# A nanobody against the IS66 accessory protein TnpB

The surface covered by this nanobody comprised a helix near the target's C-terminus, the strands and loops beside it, and the C-terminal tail. The target was the IS66 family insertion sequence element accessory protein TnpB from Clostridiaceae bacterium.

Target sequence: MLNLNSEQKIFLAKGVTDLRKSITSLSILVAQEFELDPHDRNVYVFCNRRRNRIKILQYDHNGFILYLKALDQGKFIWPKENESDLLEVTNKELGWLLHGLSLVEKRSETGEKKYYSY

Starting nanobody: EVQLVESGGGLVQPGGSLRLSCAASGRTSDILAYGWFRQAPGQEREFVALIFLSSGITDYSDSAKGRFTISRDNAKNTVYLQMNSLKPEDTGVYFCAAVDDGSTVFNYWGQGTQVTVSS

In silico complex, binder last:
Amino acid sequence: MLNLNSEQKIFLAKGVTDLRKSITSLSILVAQEFELDPHDRNVYVFCNRRRNRIKILQYDHNGFILYLKALDQGKFIWPKENESDLLEVTNKELGWLLHGLSLVEKRSETGEKKYYSY
Amino acid sequence: EVQLVESGGGLVQPGGSLRLSCAASGRTSDILAYGWFRQAPGQEREFVALIFLSSGITDYSDSAKGRFTISRDNAKNTVYLQMNSLKPEDTGVYFCAAVDDGSTVFNYWGQGTQVTVSS
């Protein structure tokens, strides 16, 4: 399972990644484009052009685990490509990125709260 | 608990600029992200911009991209919204908001500051 303890770093691959890539292709991307060791047990997260899907790659003890999350609606917040290929995030920030943003607003005549998405 | 106080609103001509400030006080060490939202009369509150404090990741609404910049000063516990090339449709009350690391929603809100873009 995805291992997010305090020793693991979480990296977002900035910009667009072709998520048709396999575990092998994504691990090669980590090694060649990012110049990092894909077996270092850190978490690597990739997002597609439409920002409605991500893949999360992590080497555990004896193999790679690959998560895919696809949104039913909306888009992931994702850093744009610039001078750096990767952006380190905290576990809390990853949690927010995965679940999206919500607002709490008192609007209902019955007192029910309403979520806002960006 | 966290208190947010906005400032810097006012009347400005189309094409002008304003810089909004949001001073945060209280238990600010647990804040994960700040955001700016706005609300025109009779309309729903809408997202403008956000910033994650640790990573610095930002995002903007389509209407804000290229014209507005969110930033922060961690030493002052202050977040800013630099608004350039203002248009009449930017008129509204601008709210600062925050989310702490124990929440999945923006759960702290300021009182808002009025921005009016008119000749």
């Amino acid at each position: 399972m995805l291992n997010l303890n305090s020793e693991q770093k979480i990296f977002l691959a900035k910009g667009v990644t072709d998520l048709r890539k396999s575990i092998t292709s994504l691990s090669i991307l980590v090694a060649q484009e990012f110049e990092l060791d894909p077996h270092d047990r850190n978490v690597y997260v990739f997002c597609n052009r439409r920002r409605n899907r991500i893949k999360i790659l992590q080497y555990d003890h004896n193999g790679f685990i690959l998560y895919l999350k696809a949104l039913d609606q909306g888009k992931f917040i994702w850093p744009k490509e610039n001078e750096s290929d990767l952006l380190e995030v905290t576990n809390k920030e990853l949690g927010w990125l995965l679940h999206g943003l919500s607002l709490v607003e008192k609007r209902s005549e019955t007192g029910e709260k309403k979520y806002y998405s960006y | 608990e966290v208190q947010l106080v906005e400032s810097g609103g006012g009347l400005v001509q189309p094409g002008g600029s304003l810089r909004l400030s949001c001073a945060a006080s209280g238990r600010t060490s647990d804040i994960l992200a700040y955001g700016w939202f706005r609300q025109a009369p009779g309309q729903e509150r809408e997202f403008v911009a956000l910033i994650f404090l640790s990573s610095g990741i930002t995002d903007y609404s389509d209407s804000a991209k290229g014209r507005f910049t969110i930033s922060r000063d961690n030493a002052k516990n202050t977040v800013y919204l630099q608004m350039n090339s203002l248009k009449p449709e930017d008129t509204g009350v601008y709210f600062c908001a925050a989310v702490d690391d124990g929440s999945t929603v923006f759960n702290y809100w300021g009182q808002g500051t009025q921005v009016t873009v008119s000749s």

Numbering runs sequentially along each chain, without an antibody scheme. All structures and effects on binding came from computation, not experiment. Each variant was made from, and compared with, the parent sequence, meaning the best design up to that point.

## CDR contacts around the target helix

Variant 1 carried F52->K and S103->A, and predicted binding fell sharply. Binder F52 had rested against target E93, W96 and L97, while binder S103 only grazed W96. The variant could not be placed reliably. A charged lysine plausibly suited this largely hydrophobic patch poorly, despite the nearby glutamate.

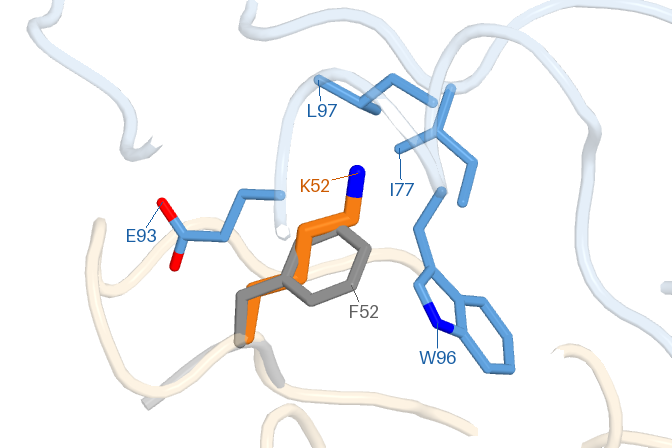
F52->K on the earlier design's pose near target E93, W96 and L97, with the old side chain gray, the new one orange and target residues blue. Here and below, any dashes link polar atoms that lie close in one sampled model; the text counts only contacts that most of the models share.

For the binder carrying L50->I, F52->R, S54->A and I57->W, modelled association was strongly disfavored relative to the parent sequence. These CDR2 positions had covered target I77, L87, Y118 and the helix. No dependable pose emerged, so the charge at 52 and the bulk at 57 remained only suspects.

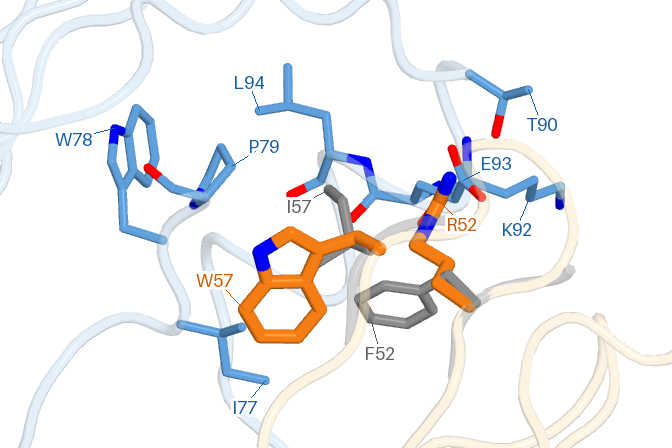
F52->R and I57->W on the earlier design's pose, near target I77, P79 and E93.

Variant 3 combined L32->M with D101->W, which reduced predicted binding. Binder L32 in CDR1 had lain across target K92, E93 and W96, and binder D101 in CDR3 against K92. The new placement was uncertain, but removing a negative charge beside that lysine may have contributed.

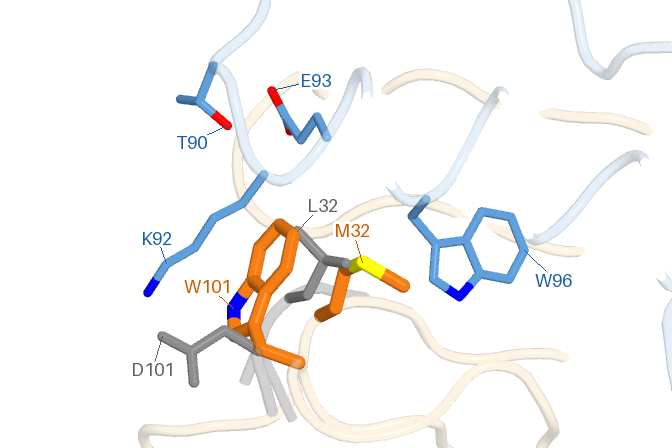
L32->M and D101->W beside target K92, E93 and W96.

With S54->V and I57->M, binding rose in the model. Binder V54 kept the backbone hydrogen bond to target E93 and added packing on T90. The longer, flexible M57 reached target I77, P79 and L97 as well as L87. The pose shifted, bringing binder L50 against target W96 and binder T104 against H99. Broader nonpolar contact probably helped, and this variant became the parent sequence.

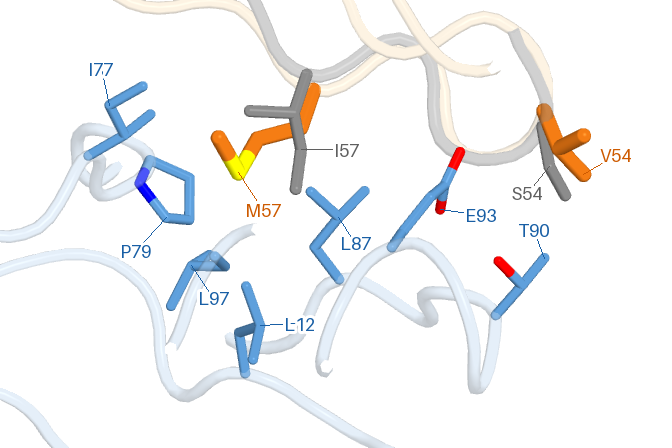
S54->V and I57->M among target I77, P79, L87, T90, E93 and L97.

Variant 5 carried S55->A and M57->I, and predicted binding went down. Binder S55 had touched target V89 and hydrogen-bonded to E93, whereas alanine, lacking a hydroxyl, only met L87. Isoleucine at 57 no longer reached target L97, and the shifted pose took binder L32 off target K92 and E93. Either replacement could have been responsible.

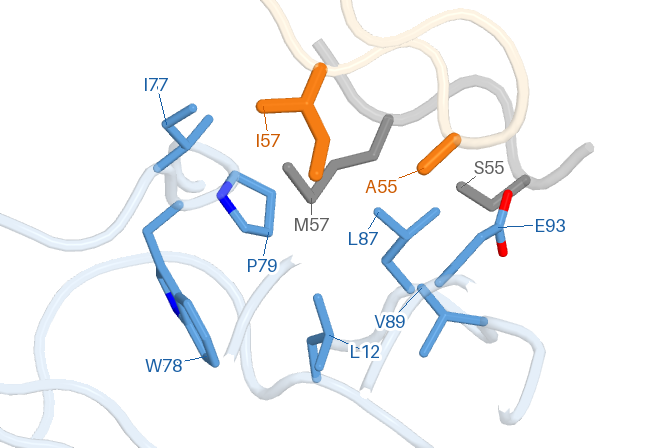
S55->A and M57->I near target P79, L87, V89 and E93.

For the binder carrying L50->F, F52->I, D59->N and S103->L, computed association was far less favorable. Binder D59 had formed a salt bridge with target R51, which neutral asparagine could not reproduce, and F52 had covered the helix. Without a trustworthy pose, the effects could not be separated.

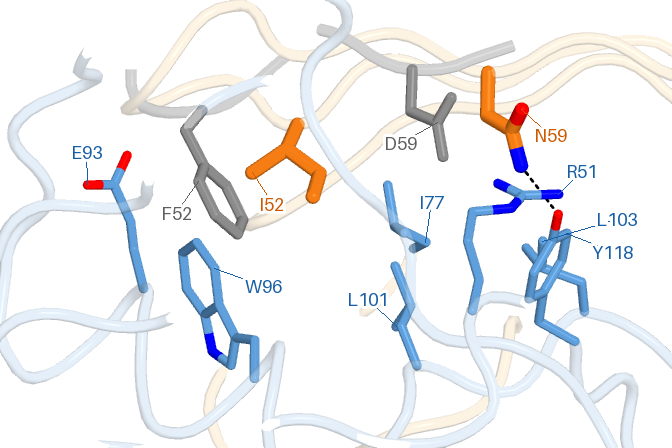
D59->N and F52->I near target R51, I77, E93 and W96.

Variant 7 introduced F52->W, L53->W, S55->M and S103->Y, and greatly reduced predicted binding. Every replacement enlarged a binder side chain near target E93 or W96, and methionine removed the S55 hydroxyl. The model found no convincing arrangement, possibly because of crowding along the helix.

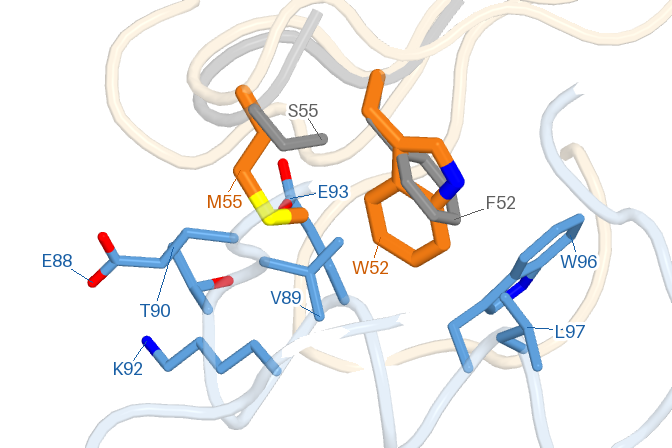
F52->W and S55->M on the earlier design's pose, beside target V89, E93, W96 and L97.

## Contacts flanking the helix

With M57->I and V105->T, modelled binding dropped. Binder position 57 lost target I77, P79 and L97, retaining L87. In CDR3, the more polar T105 gave up packing on target Y115 and only brushed L101 and S102. The pose also moved, breaking the salt bridge between binder D59 and target R51. These losses apparently outweighed new contacts elsewhere.

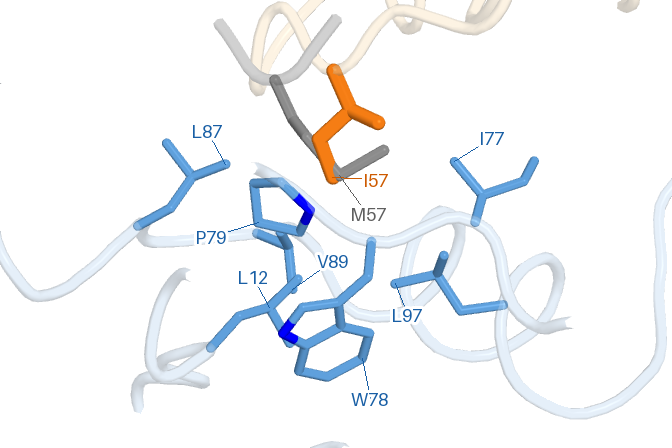
M57->I near target I77, P79, L87 and L97.

Variant 9 carried L32->Y and S103->M, and predicted binding went down steeply. Both put larger binder side chains near target W96, with tyrosine replacing the leucine that also met K92 and E93. Crowding was conceivable, but the pose was too uncertain to show it.

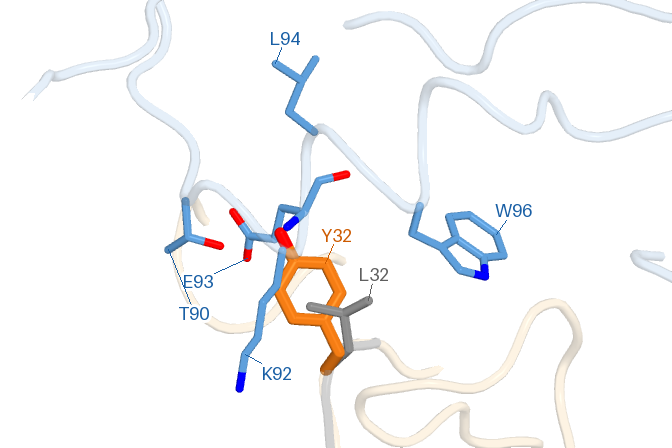
L32->Y on the earlier design's pose, beside target K92, E93 and W96.

For the binder carrying S55->T and D59->R, predicted association was heavily disfavored. Binder D59 had paired with target R51 and hydrogen-bonded to the W78 backbone, so arginine may have turned attraction into repulsion. Threonine added a methyl group beside the bonds to target E93. No reliable structure was available to test either idea.

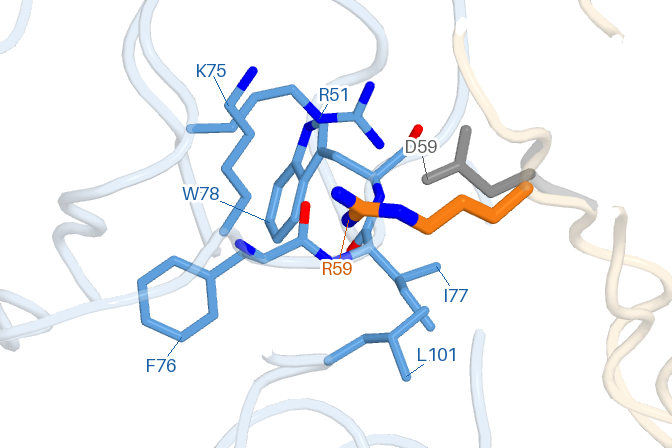
D59->R on the earlier design's pose, near target R51, I77 and W78.

Variant 11 combined A33->L, F52->L, M57->I and V105->T, and enhanced predicted binding. Binder L33 reached target W96, where alanine had made no steady contact, and L52 preserved the packing on E93, W96 and L97. Binder I57 retained only target L87, and T105 had no lasting partner. Because those last two replacements had been unfavorable together in variant 8, the gain pointed to one or both new leucines. This variant became the parent sequence.

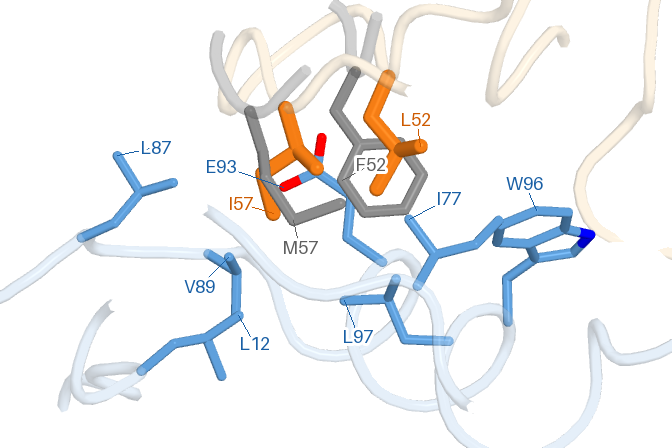
M57->I and F52->L near target L87, E93, W96 and L97.

With L50->V, I57->V, D59->E and S103->G, binding fell markedly in the model. The shorter binder V50 barely reached target I77, although V57 still met L87 and G103 still grazed W96. Binder E59 gained a salt bridge to target R51, while binder E44 lost one to K106. Looser packing at 50 was a possible cause, but the contacts hardly explained so large a drop.

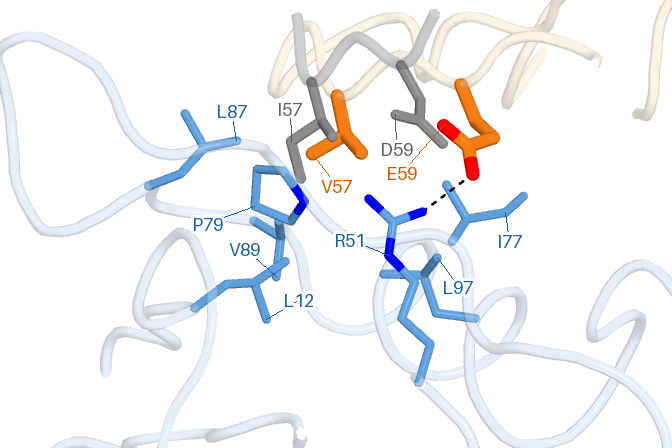
I57->V and D59->E near target R51, I77 and L87.

## The interface margin and CDR3

Variant 13 carried Y34->M and T58->I, and predicted binding went up. Binder position 34 had no steady target contact before or after, and I58 only skimmed target I77. The contacts did not explain the gain, which may have come indirectly through support of the loops. This variant became the parent sequence.

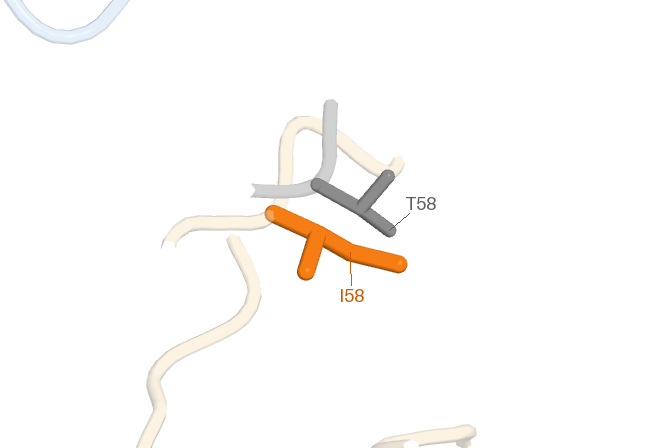
T58->I, with no target residue close enough to be drawn.

For the binder carrying V99->W and F106->L, modelled association was less favorable than for the parent sequence. Binder W99 packed on target W96, which valine had only brushed, while L106 lost the faint contact with Y118. The pose shifted and framework F37 left target Y118. Extra contact on the helix may have come at the expense of the tail.

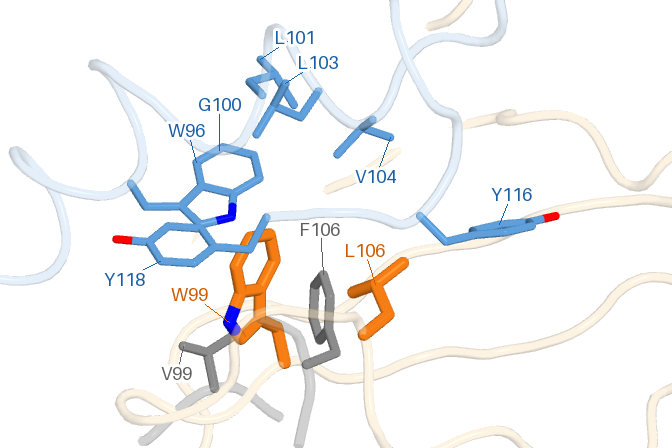
V99->W and F106->L near target W96, Y116 and Y118.

Variant 15 introduced V54->S, S55->I, T104->V and T105->I, and substantially reduced predicted binding. Binder S54 hydrogen-bonded to target E93 but lost T90, while I55 exchanged its bonds to E93 for packing on L87, V89 and E93. Binder V104 met target H99, and I105 remained marginal. In the shifted pose, binder L32 left target K92 and E93. The added nonpolar contacts apparently could not replace the original hold on the helix.

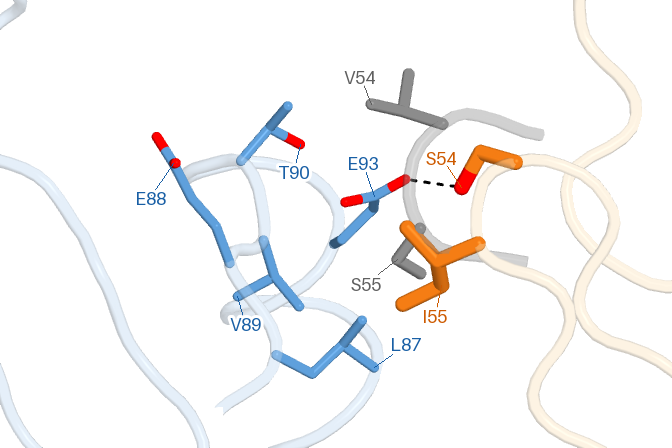
S55->I and V54->S beside target L87, V89, T90 and E93.

With I58->T and N107->D, computed binding dropped. Binder position 58 still just touched target I77, and 107 had no steady contact in either form. The pose moved and binder F37 lost target Y118. The result was consistent with a benefit from isoleucine at 58, though the new charge could also have mattered.

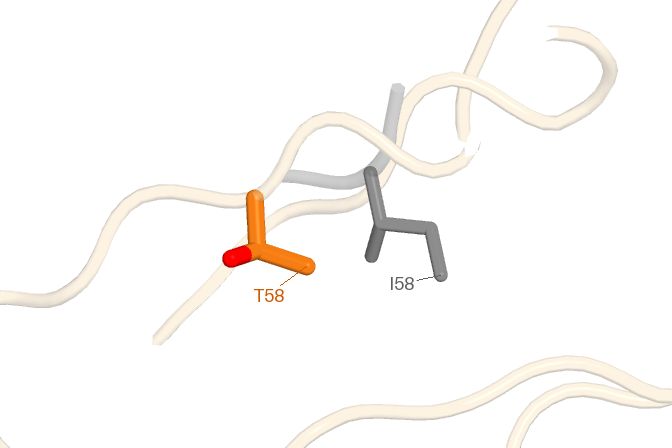
I58->T, with no target residue near enough to appear.

## CDR side chains facing the helix

Variant 17 carried L52->V and F106->L, and predicted binding went down sharply. Binder L52 had spanned target E93, W96 and L97, whereas F106 had only grazed Y118. No credible pose remained. Since F106->L had accompanied a milder loss in variant 14, the short, branched valine was the likelier cause.

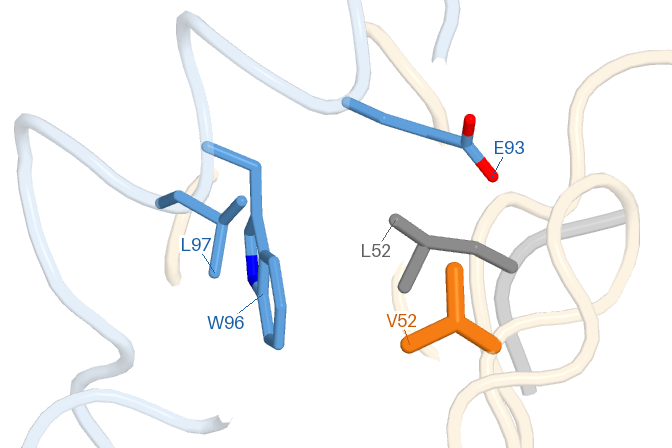
L52->V beside target E93, W96 and L97.

For the binder carrying L33->S, L53->I, I57->N and T105->A, predicted association was strongly disfavored. Binder L33 had packed on target W96, and I57 on P79 and L87, while the other positions were peripheral. Making those nonpolar contacts polar was a plausible cause, although the variant's placement was unresolved.

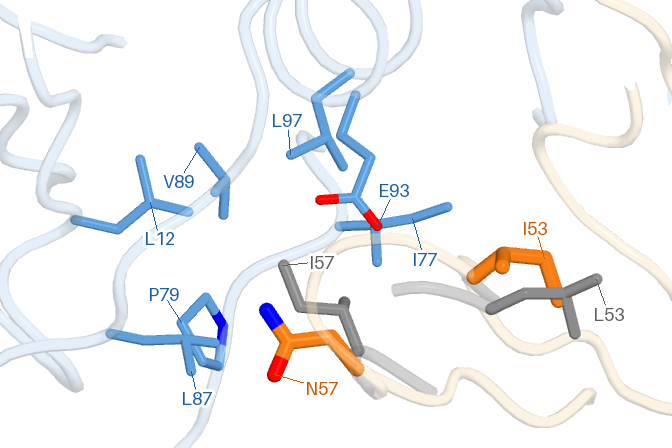
I57->N and L53->I on the earlier design's pose, near target P79, L87 and E93.

Variant 19 combined L32->F, V54->F, D101->R and F106->Y, and greatly reduced predicted binding. The nanobody adopted a different pose. Binder F32 moved from the helix to target L36, D37 and P38, F54 moved to H39, and Y106 grazed Q32. Binder D101 had formed a salt bridge with target K92, whereas R101 paired with D37. Added bulk and reversed charge probably made the original site less suitable.

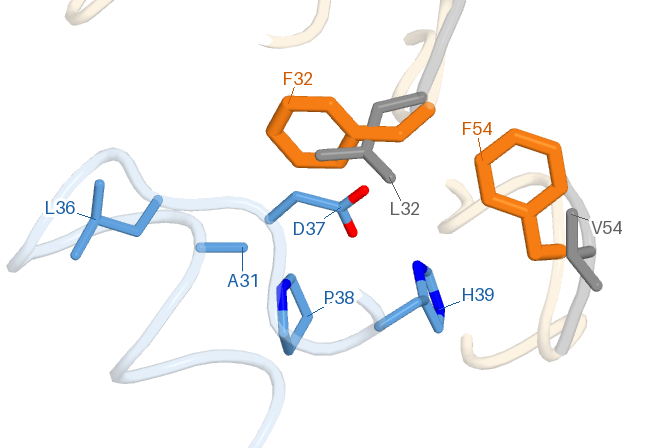
L32->F and V54->F near target L36, D37, P38 and H39, with the old binder laid onto the new pose.

## What the target favors

The best design was variant 13, which differed from the start by A33->L, Y34->M, F52->L, S54->V, T58->I and V105->T. Its predicted binding was far better than the starting nanobody's, with moderate confidence in the modelled interface.

Final sequence: EVQLVESGGGLVQPGGSLRLSCAASGRTSDILLMGWFRQAPGQEREFVALILLVSGIIDYSDSAKGRFTISRDNAKNTVYLQMNSLKPEDTGVYFCAAVDDGSTTFNYWGQGTQVTVSS

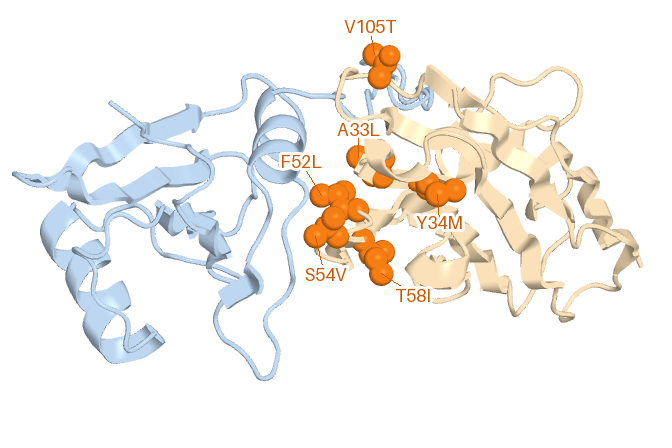
The whole final complex, with the target pale blue, the binder pale orange and side chains that differ from the start as orange spheres.

The predictions favored medium-sized hydrophobic side chains on the target helix, with binder L32, L33 and L52 gathered around target W96. They also favored a small hydroxyl side chain, binder S55, at target E93, with valine at 54 against T90 and an acidic D101 opposite K92. Beside the helix, binder L50 and D59 met target I77, and isoleucine or methionine at 57 covered L87. Framework aromatics F37, F47 and W109 held target Y116 and Y118 in the tail. Binder M34 and I58 were favored as a pair, without a clear contact explanation.

The predictions argued against charged, beta-branched or very large side chains at binder position 52, aromatics at 32, polar residues at 33 and 57, replacing S55, and positive charge at 59 or 101. Every variant changed several positions, so these preferences remain inferences from combinations.